User: The target is a DUF2262 domain-containing protein from Flavobacteriaceae.

Target sequence: MRLFSRFKNKGNFKLSIEDFTTEKDEYEVESVSFSGDFFDKFPQVDKEESRLRKAVLITKTAIVAIFGKDVEIRFDPTEITISEEKFVNQINSKLQWIAQNEHKINSRIAKKLLDLKNDSWLEENQAKLTKEQFITAITLKSISFFEDISCELIFDDGDLFWQHEIIANLSSKNKLTDASIRG

Starting minibinder: SELMSQLKAFLEGLEKMLPFFKDNKMYIESVARLKKAVDENSEEKEELLDIFKSLKKGRRQQSQRNPTIIVNANALLAAIRVLEETVRAQ

Predicted complex (target, then binder):
Amino acid sequence: MRLFSRFKNKGNFKLSIEDFTTEKDEYEVESVSFSGDFFDKFPQVDKEESRLRKAVLITKTAIVAIFGKDVEIRFDPTEITISEEKFVNQINSKLQWIAQNEHKINSRIAKKLLDLKNDSWLEENQAKLTKEQFITAITLKSISFFEDISCELIFDDGDLFWQHEIIANLSSKNKLTDASIRG
Amino acid sequence: SELMSQLKAFLEGLEKMLPFFKDNKMYIESVARLKKAVDENSEEKEELLDIFKSLKKGRRQQSQRNPTIIVNANALLAAIRVLEETVRAQ
């Protein structure tokens, strides 16, 4: 663990940009070329950057207490068009809503995935799970925020789906728009 | 129109990236939505902006899963931002 930004707060988040750690990771990139027509129509796109063999992923991360657990939150600062200070204030508001609405969020995830568990992911001799058993099994692991303050919630599946991750998308208006499993 | 020609070039770029997004439902569905709009010659503002929003998220998710595509995914993001400005101005 390289992160030590922690806030133990049930619904009064007061993060500032200084509470985030900046992580920079280098990657060798896939050679996929866009057409000349693409660059003709989008001259604002940096053609030289699209030909690089190495790229840097920049992530700002912090750890907050949500649902009684430490949860990593993250965003890509290169994708934010407003000031980072203003964006983090919007994160604070979103975290407050998330922290106050655990059962609503988890119930909506269960509404989308409980039937999948019970129809296709039971072990031999396993009884069907109730909604409440499903909700109790899953644990929020991290939150990735996007520019519009929608977010991706990543849950540990509690082995409901044989150690797949549960990924849920929460809209800018706090609607759960999708939930799925990822391997 | 100029927007439609941009959308066609953008769609071509999205389709070239599909092999890197084969497990990304949000991206795949958004490409299909854009293809439908292009095929119908439709420039409906709210639909296009919603497609772009979904593409930005799918692109970001996939870059986190497979960082080797990040430069090409960033090129897509830059194009999306140009398109958003164009659509909002109409």

All structures and outcomes here are computed predictions, not measurements.

Estimate whether K25→Y/K53→H/R59→N improves, impairs or maintains binding. Binder K25 and K53 graze target D178 and D148 respectively, and R59 salt-bridges target E79.

Model: Likely maintains, so the start remains the current lead. H53 still grazes D148, while Y25 and N59 make no lasting contact. Binder R60 picks up the E79 bridge, which may compensate.

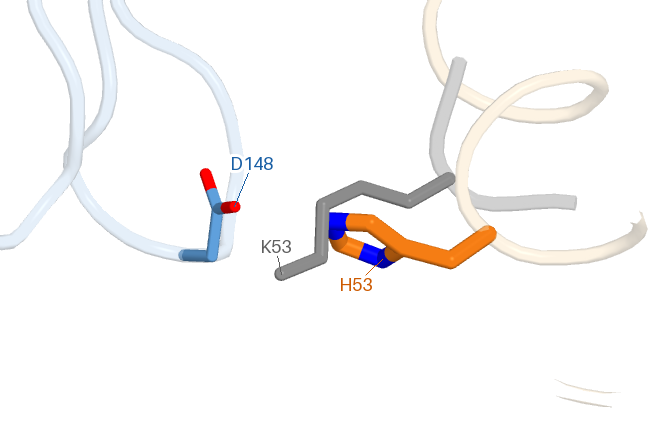
K53→H beside target D148, with the old side chain gray, the new one orange and the target blue. Each close-up shows one of several predicted models, with close polar atoms joined by dashes; the text goes by what most predictions agree on, which may be fewer bonds.

User: G13→A: good idea or bad idea? The glycine only brushes target F34 and F38.

Model: Good idea; predicted affinity rises, and this becomes the current lead. A13 packs against both rings. Its methyl probably fills a small hydrophobic gap and may steady the first helix.

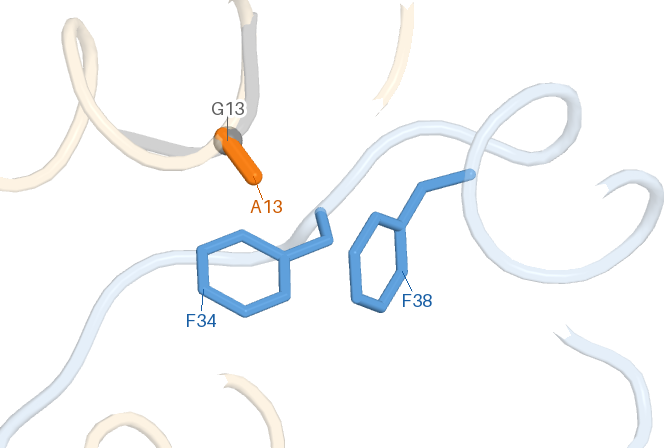
G13→A with target F34 and F38.

User: Is R59→K/T68→I a stronger binder than the current lead? R59 bridges target E79, and T68 rests on target E30, their backbones hydrogen-bonded.

Model: No, it is predicted weaker. K59 keeps the bridge, and I68 contacts target V29 and E30 without the backbone bond. That loss may matter, though neither substitution is isolated.

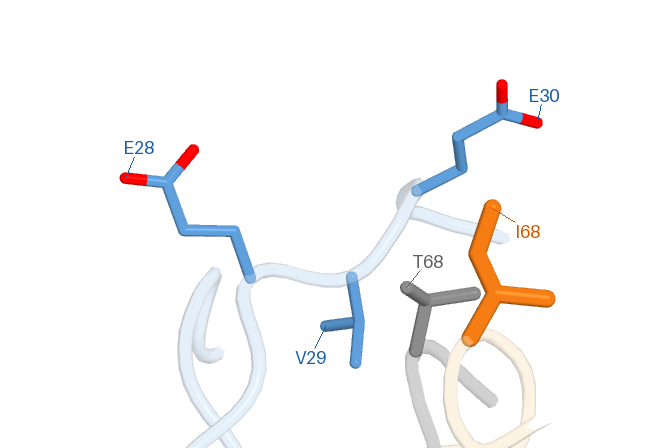
T68→I with target E28, V29 and E30.

User: How does F20→N/R65→Y/N72→V look? F20 touches target V32, R65 bridges target E152 beside R182, and N72 contacts target F34 and hydrogen-bonds to V32's backbone.

Model: Poor; predicted binding deteriorates sharply, with no reliable bound arrangement. Valine cannot make asparagine's side-chain hydrogen bond, and N20 gives up a hydrophobic ring; either could contribute.

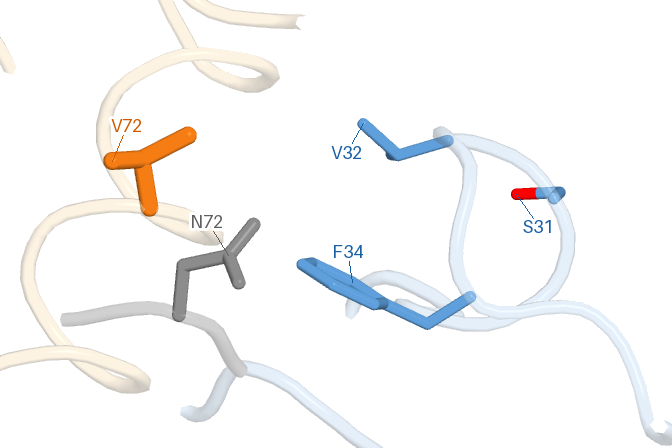
N72→V with target S31, V32 and F34.

User: Were the binder to carry E12→Y/R65→Y/V82→W, how would it fare? E12 lies near target D37, R65 by target E152 and R182, and V82 against target F42 and Q44.

Model: Likely better, making it the current lead. Y12 has no stable contact, Y65 lies against R182, and W82 keeps valine's partners. Removing like-charge pairings with D37 and R182 may help, but the three substitutions come together.

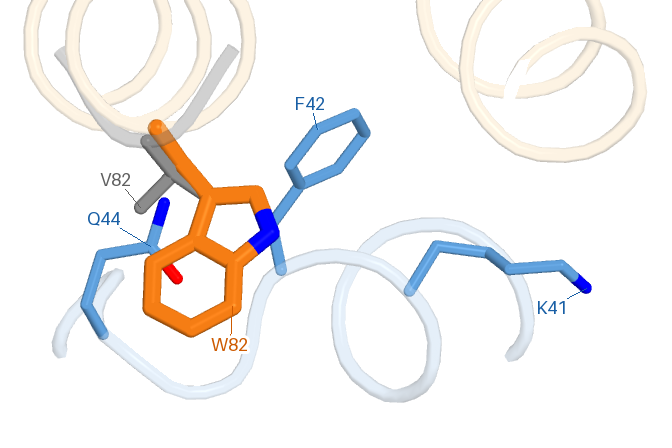
V82→W with target K41, F42 and Q44.

User: Estimate the effect of Y65→R alone, replacing the tyrosine against target R182.

Model: It likely impairs binding. R65 regains the bridge to target E152 but puts positive charge beside R182 again. In this background tyrosine is favored, plausibly because it avoids that repulsion.

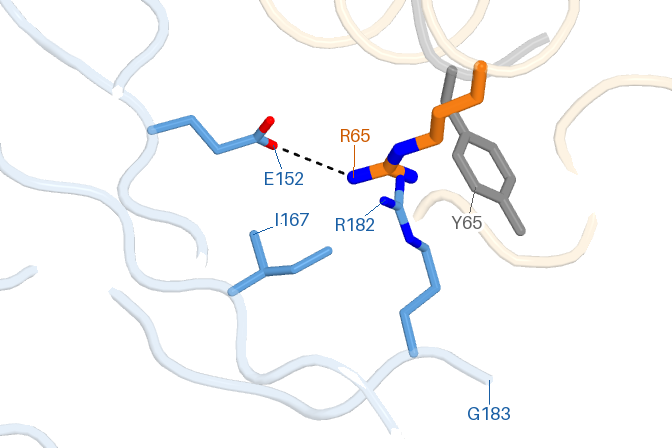
Y65→R with target E152 and R182.

User: Q6→M/A13→G/W82→I: good or bad idea? Q6 hydrogen-bonds to target K41's backbone, A13 meets target F34 and F38, and W82 meets target F42 and Q44.

Model: Bad idea; predicted binding drops steeply, and the binder's placement becomes uncertain. The design gives up the helpful A13 methyl and Q6's hydrogen-bonding amide, though each substitution's share is unknown.

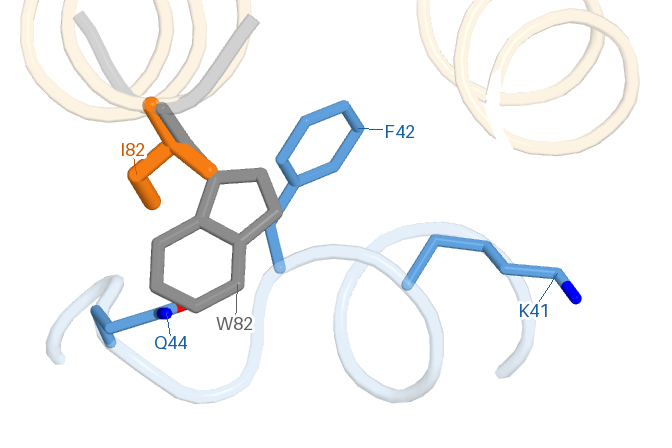
W82→I with target K41, F42 and Q44.

User: Is K57→I/R60→A stronger than the current lead? Both old residues touch target F146. K57 also bonds to target D148 and S150, and R60 bridges target E79.

Model: Yes, it is predicted stronger and becomes the current lead. Both replacements contact F146, I57 also touches D148, and binder R81 gains a hydrogen bond to target T78's backbone. Nonpolar packing around F146 seems to outweigh the lost salt bridges.

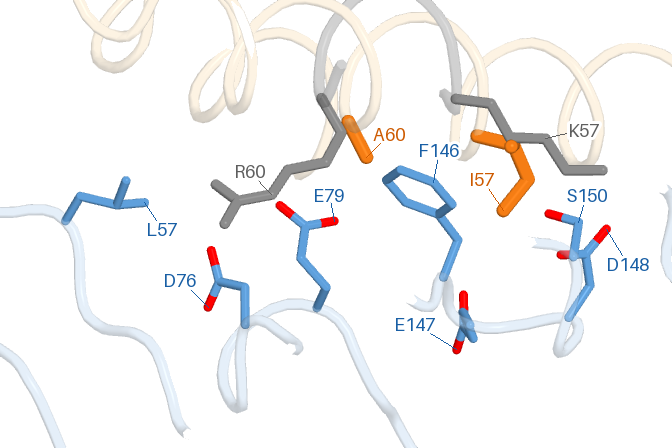
K57→I/R60→A with target E79, F146, D148 and S150.

User: How does A9→G look? A9 sits against target K41.

Model: Very poor; modelled binding falls a long way. G9 only skims target F38 and K41, and binder Q6 loses its packing against K41. Glycine probably costs both close fit and helix stability.

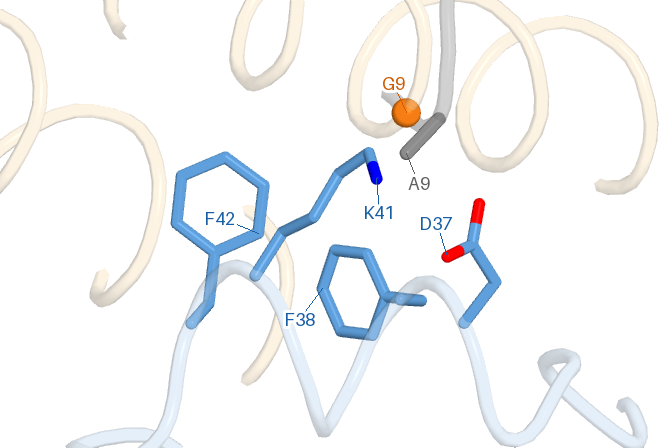
A9→G with target D37, F38, K41 and F42.

User: How would A13→M/P67→I/L77→N fare? A13 nestles against target F34 and F38, P67 touches target Y27, and L77 grazes target T78 and E79.

Model: Likely far worse than the current lead, with no dependable complex to inspect. Methionine may overfill the space that suits alanine, but the other substitutions could also be responsible.

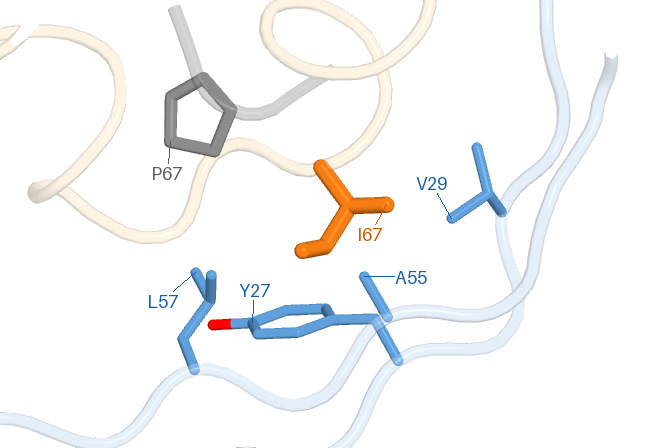
P67→I with target Y27, V29, A55 and L57.

User: Estimate what L83→E does. The leucine contacts target F42.

Model: It likely impairs binding severely, leaving no convincing docked position. A carboxylate is costly to strip of water and probably cannot replace leucine against an aromatic ring.

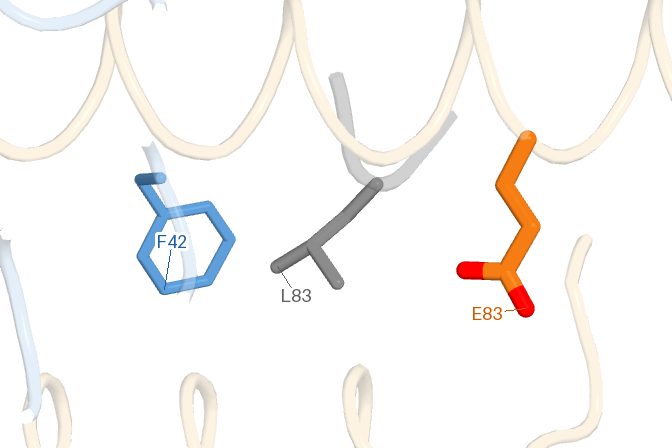
L83→E laid onto the earlier design's pose, beside target F42.

User: K56→H/Q61→N/Y65→F: good or bad idea? K56 bridges target E147, Q61 touches target F146 and E152, and Y65 touches target R182.

Model: Bad idea; expected binding drops greatly, and the geometry is unresolved. Mostly neutral histidine may forfeit the bridge, and the shorter asparagine may not reach its partners, but no single cause is established.

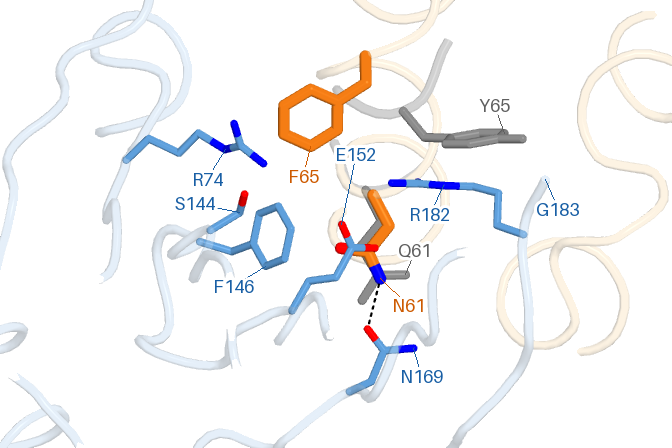
Q61→N/Y65→F with target F146, E152 and R182.

User: Is Q64→L/T68→H/R81→S stronger? Q64 hydrogen-bonds to target S144, T68 to target E30's backbone, and R81 to the backbone of target T78 and E79.

Model: No, it is predicted weaker. L64 meets target L57, R74 and F146, and H68 keeps the E30 bond while adding one to target E28. However, S81 disengages and binder K56 loses its bridge to target E147, perhaps outweighing those gains.

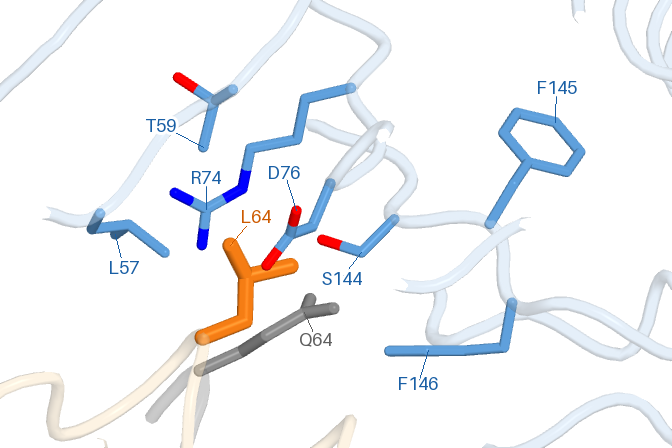
Q64→L with target L57, R74, S144 and F146.

User: How does K25→Y/P67→V look? K25 brushes target T177, and P67 rests on target Y27.

Model: Poor; computed binding deteriorates. Y25 makes no lasting contact and V67 still meets Y27, but binder I70 leaves target L57. Since K25→Y also appears in a design that holds level, losing proline's rigidity is the likelier cause.

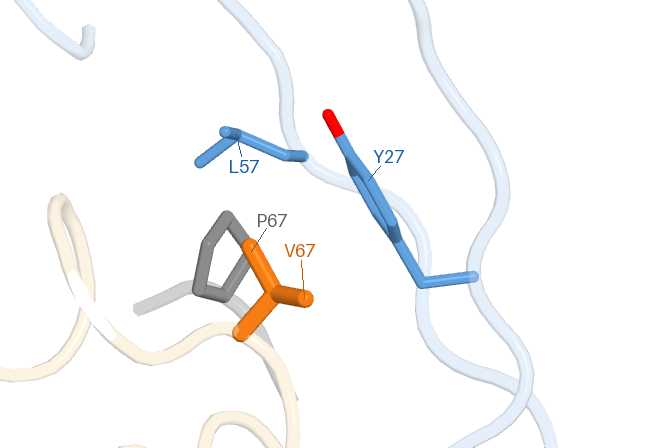
P67→V with target Y27 and L57.

User: Were the binder to carry Q61→Y, how would it fare? Q61 lies against target F146 and E152.

Model: Likely far worse. Y61 keeps both partners, so local contacts don't explain it. Hydrogen bonds from binder S5 to target K41 and binder R81 to target T78 disappear, suggesting the bulkier ring may shift the binder.

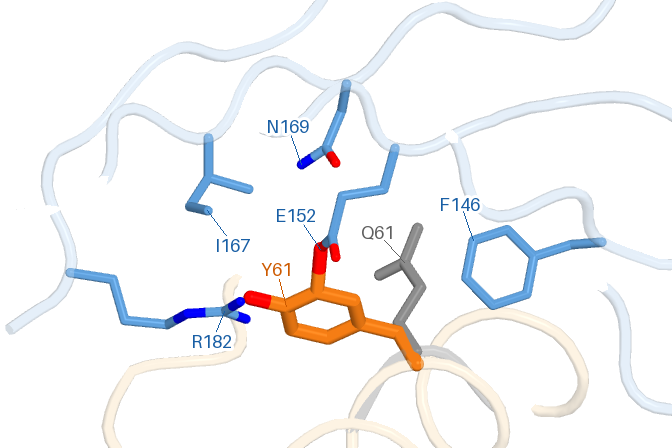
Q61→Y with target F146, E152 and N169.

User: Estimate the effect of S63→V/Y65→R/W82→V. S63 has no regular partner, Y65 touches target R182, and W82 touches target F42 and Q44.

Model: It likely improves binding and becomes the current lead. V63 grazes target L57, V82 keeps tryptophan's partners, and R65 bridges target E152, now without crowding R182. Because Y65→R alone is unfavorable in an earlier background, its effect may depend on context or be offset by the other substitutions.

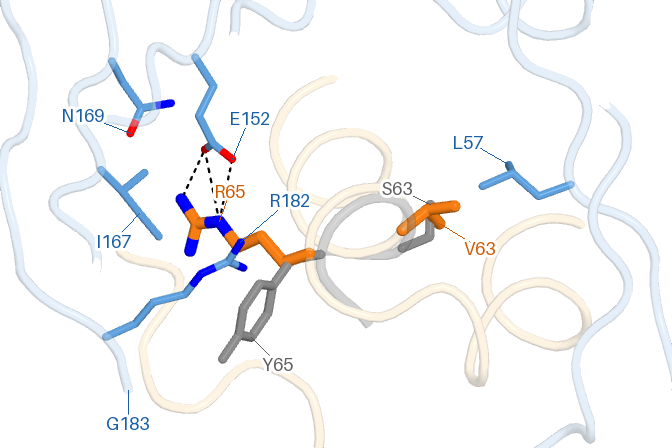
S63→V/Y65→R with target L57, E152 and R182.

User: S5→R/F10→I/L83→R: good or bad idea? S5 skims target K41, while F10 and L83 press against target F42.

Model: Bad idea; predicted binding plunges. None of the replacements holds a contact, and binder Q6 also lets go of K41 and F42. Dismantling the hydrophobic cluster around F42 is the probable cause.

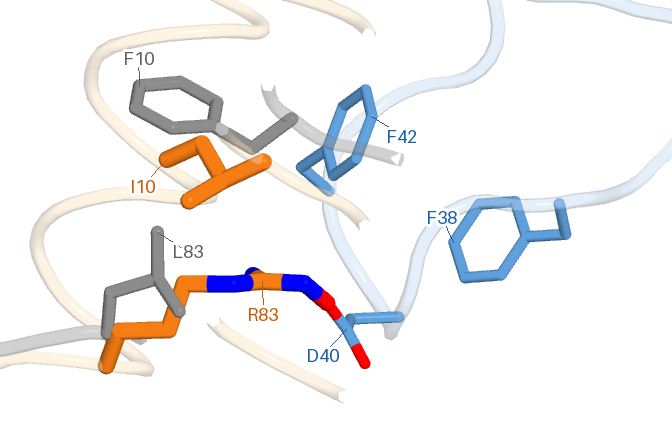
F10→I/L83→R with target F38, D40 and F42.

User: Is F10→H/R65→M stronger than the current lead? F10 contacts target F42, and R65 bridges target E152.

Model: No, it is predicted much weaker. H10 still touches F42 but is more polar, and M65 trades the bridge for contact with target R182. Either change could account for the loss.

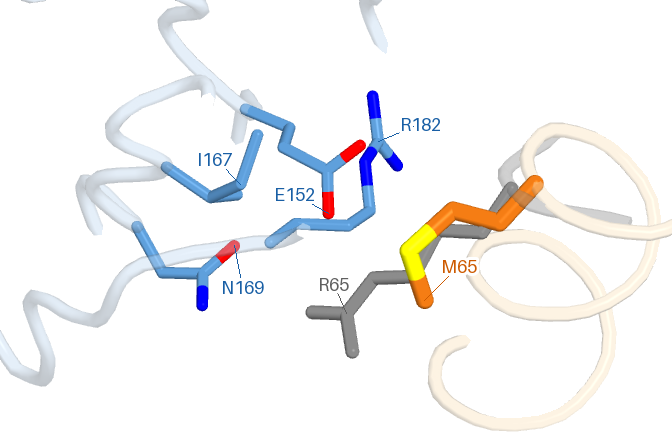
R65→M with target E152 and R182.

User: Which design ranks best overall, and what does this target want?

Model: The best carries E12→Y/G13→A/K57→I/R60→A/S63→V and is predicted to bind far better than the start, with a confidently modelled interface.

Its sequence: SELMSQLKAFLYALEKMLPFFKDNKMYIESVARLKKAVDENSEEKEELLDIFKSLKIGRAQQVQRNPTIIVNANALLAAIRVLEETVRAQ

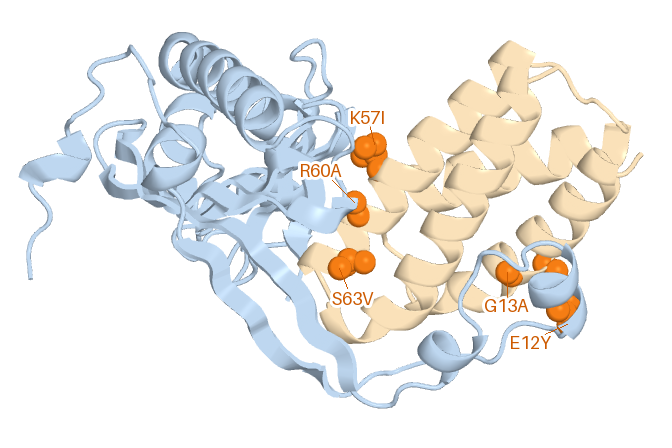
The final complex, with the target pale blue, the binder pale orange and side chains differing from the start as orange spheres.

The predictions favor close hydrophobic packing over target F34, F38 and F42. That means alanine at binder positions 9 and 13, with larger nonpolar F10 and L83 against F42. Around target F146, they favor the binder's nonpolar I57/A60 pair, alongside glutamine at 61.

Polar contacts appear to position these patches: binder Q6, T68 and N72 hydrogen-bond to the target backbone at K41, E30 and V32, although none is varied alone. Binder K56 and R65 bridge target E147 and E152, but tyrosine can also suit position 65, and binder R59's bridge seems dispensable while R60 can take over.

The clearest things to avoid, by these predictions, are glycine at binder position 9 or 13, tyrosine at 61 and charge at 83.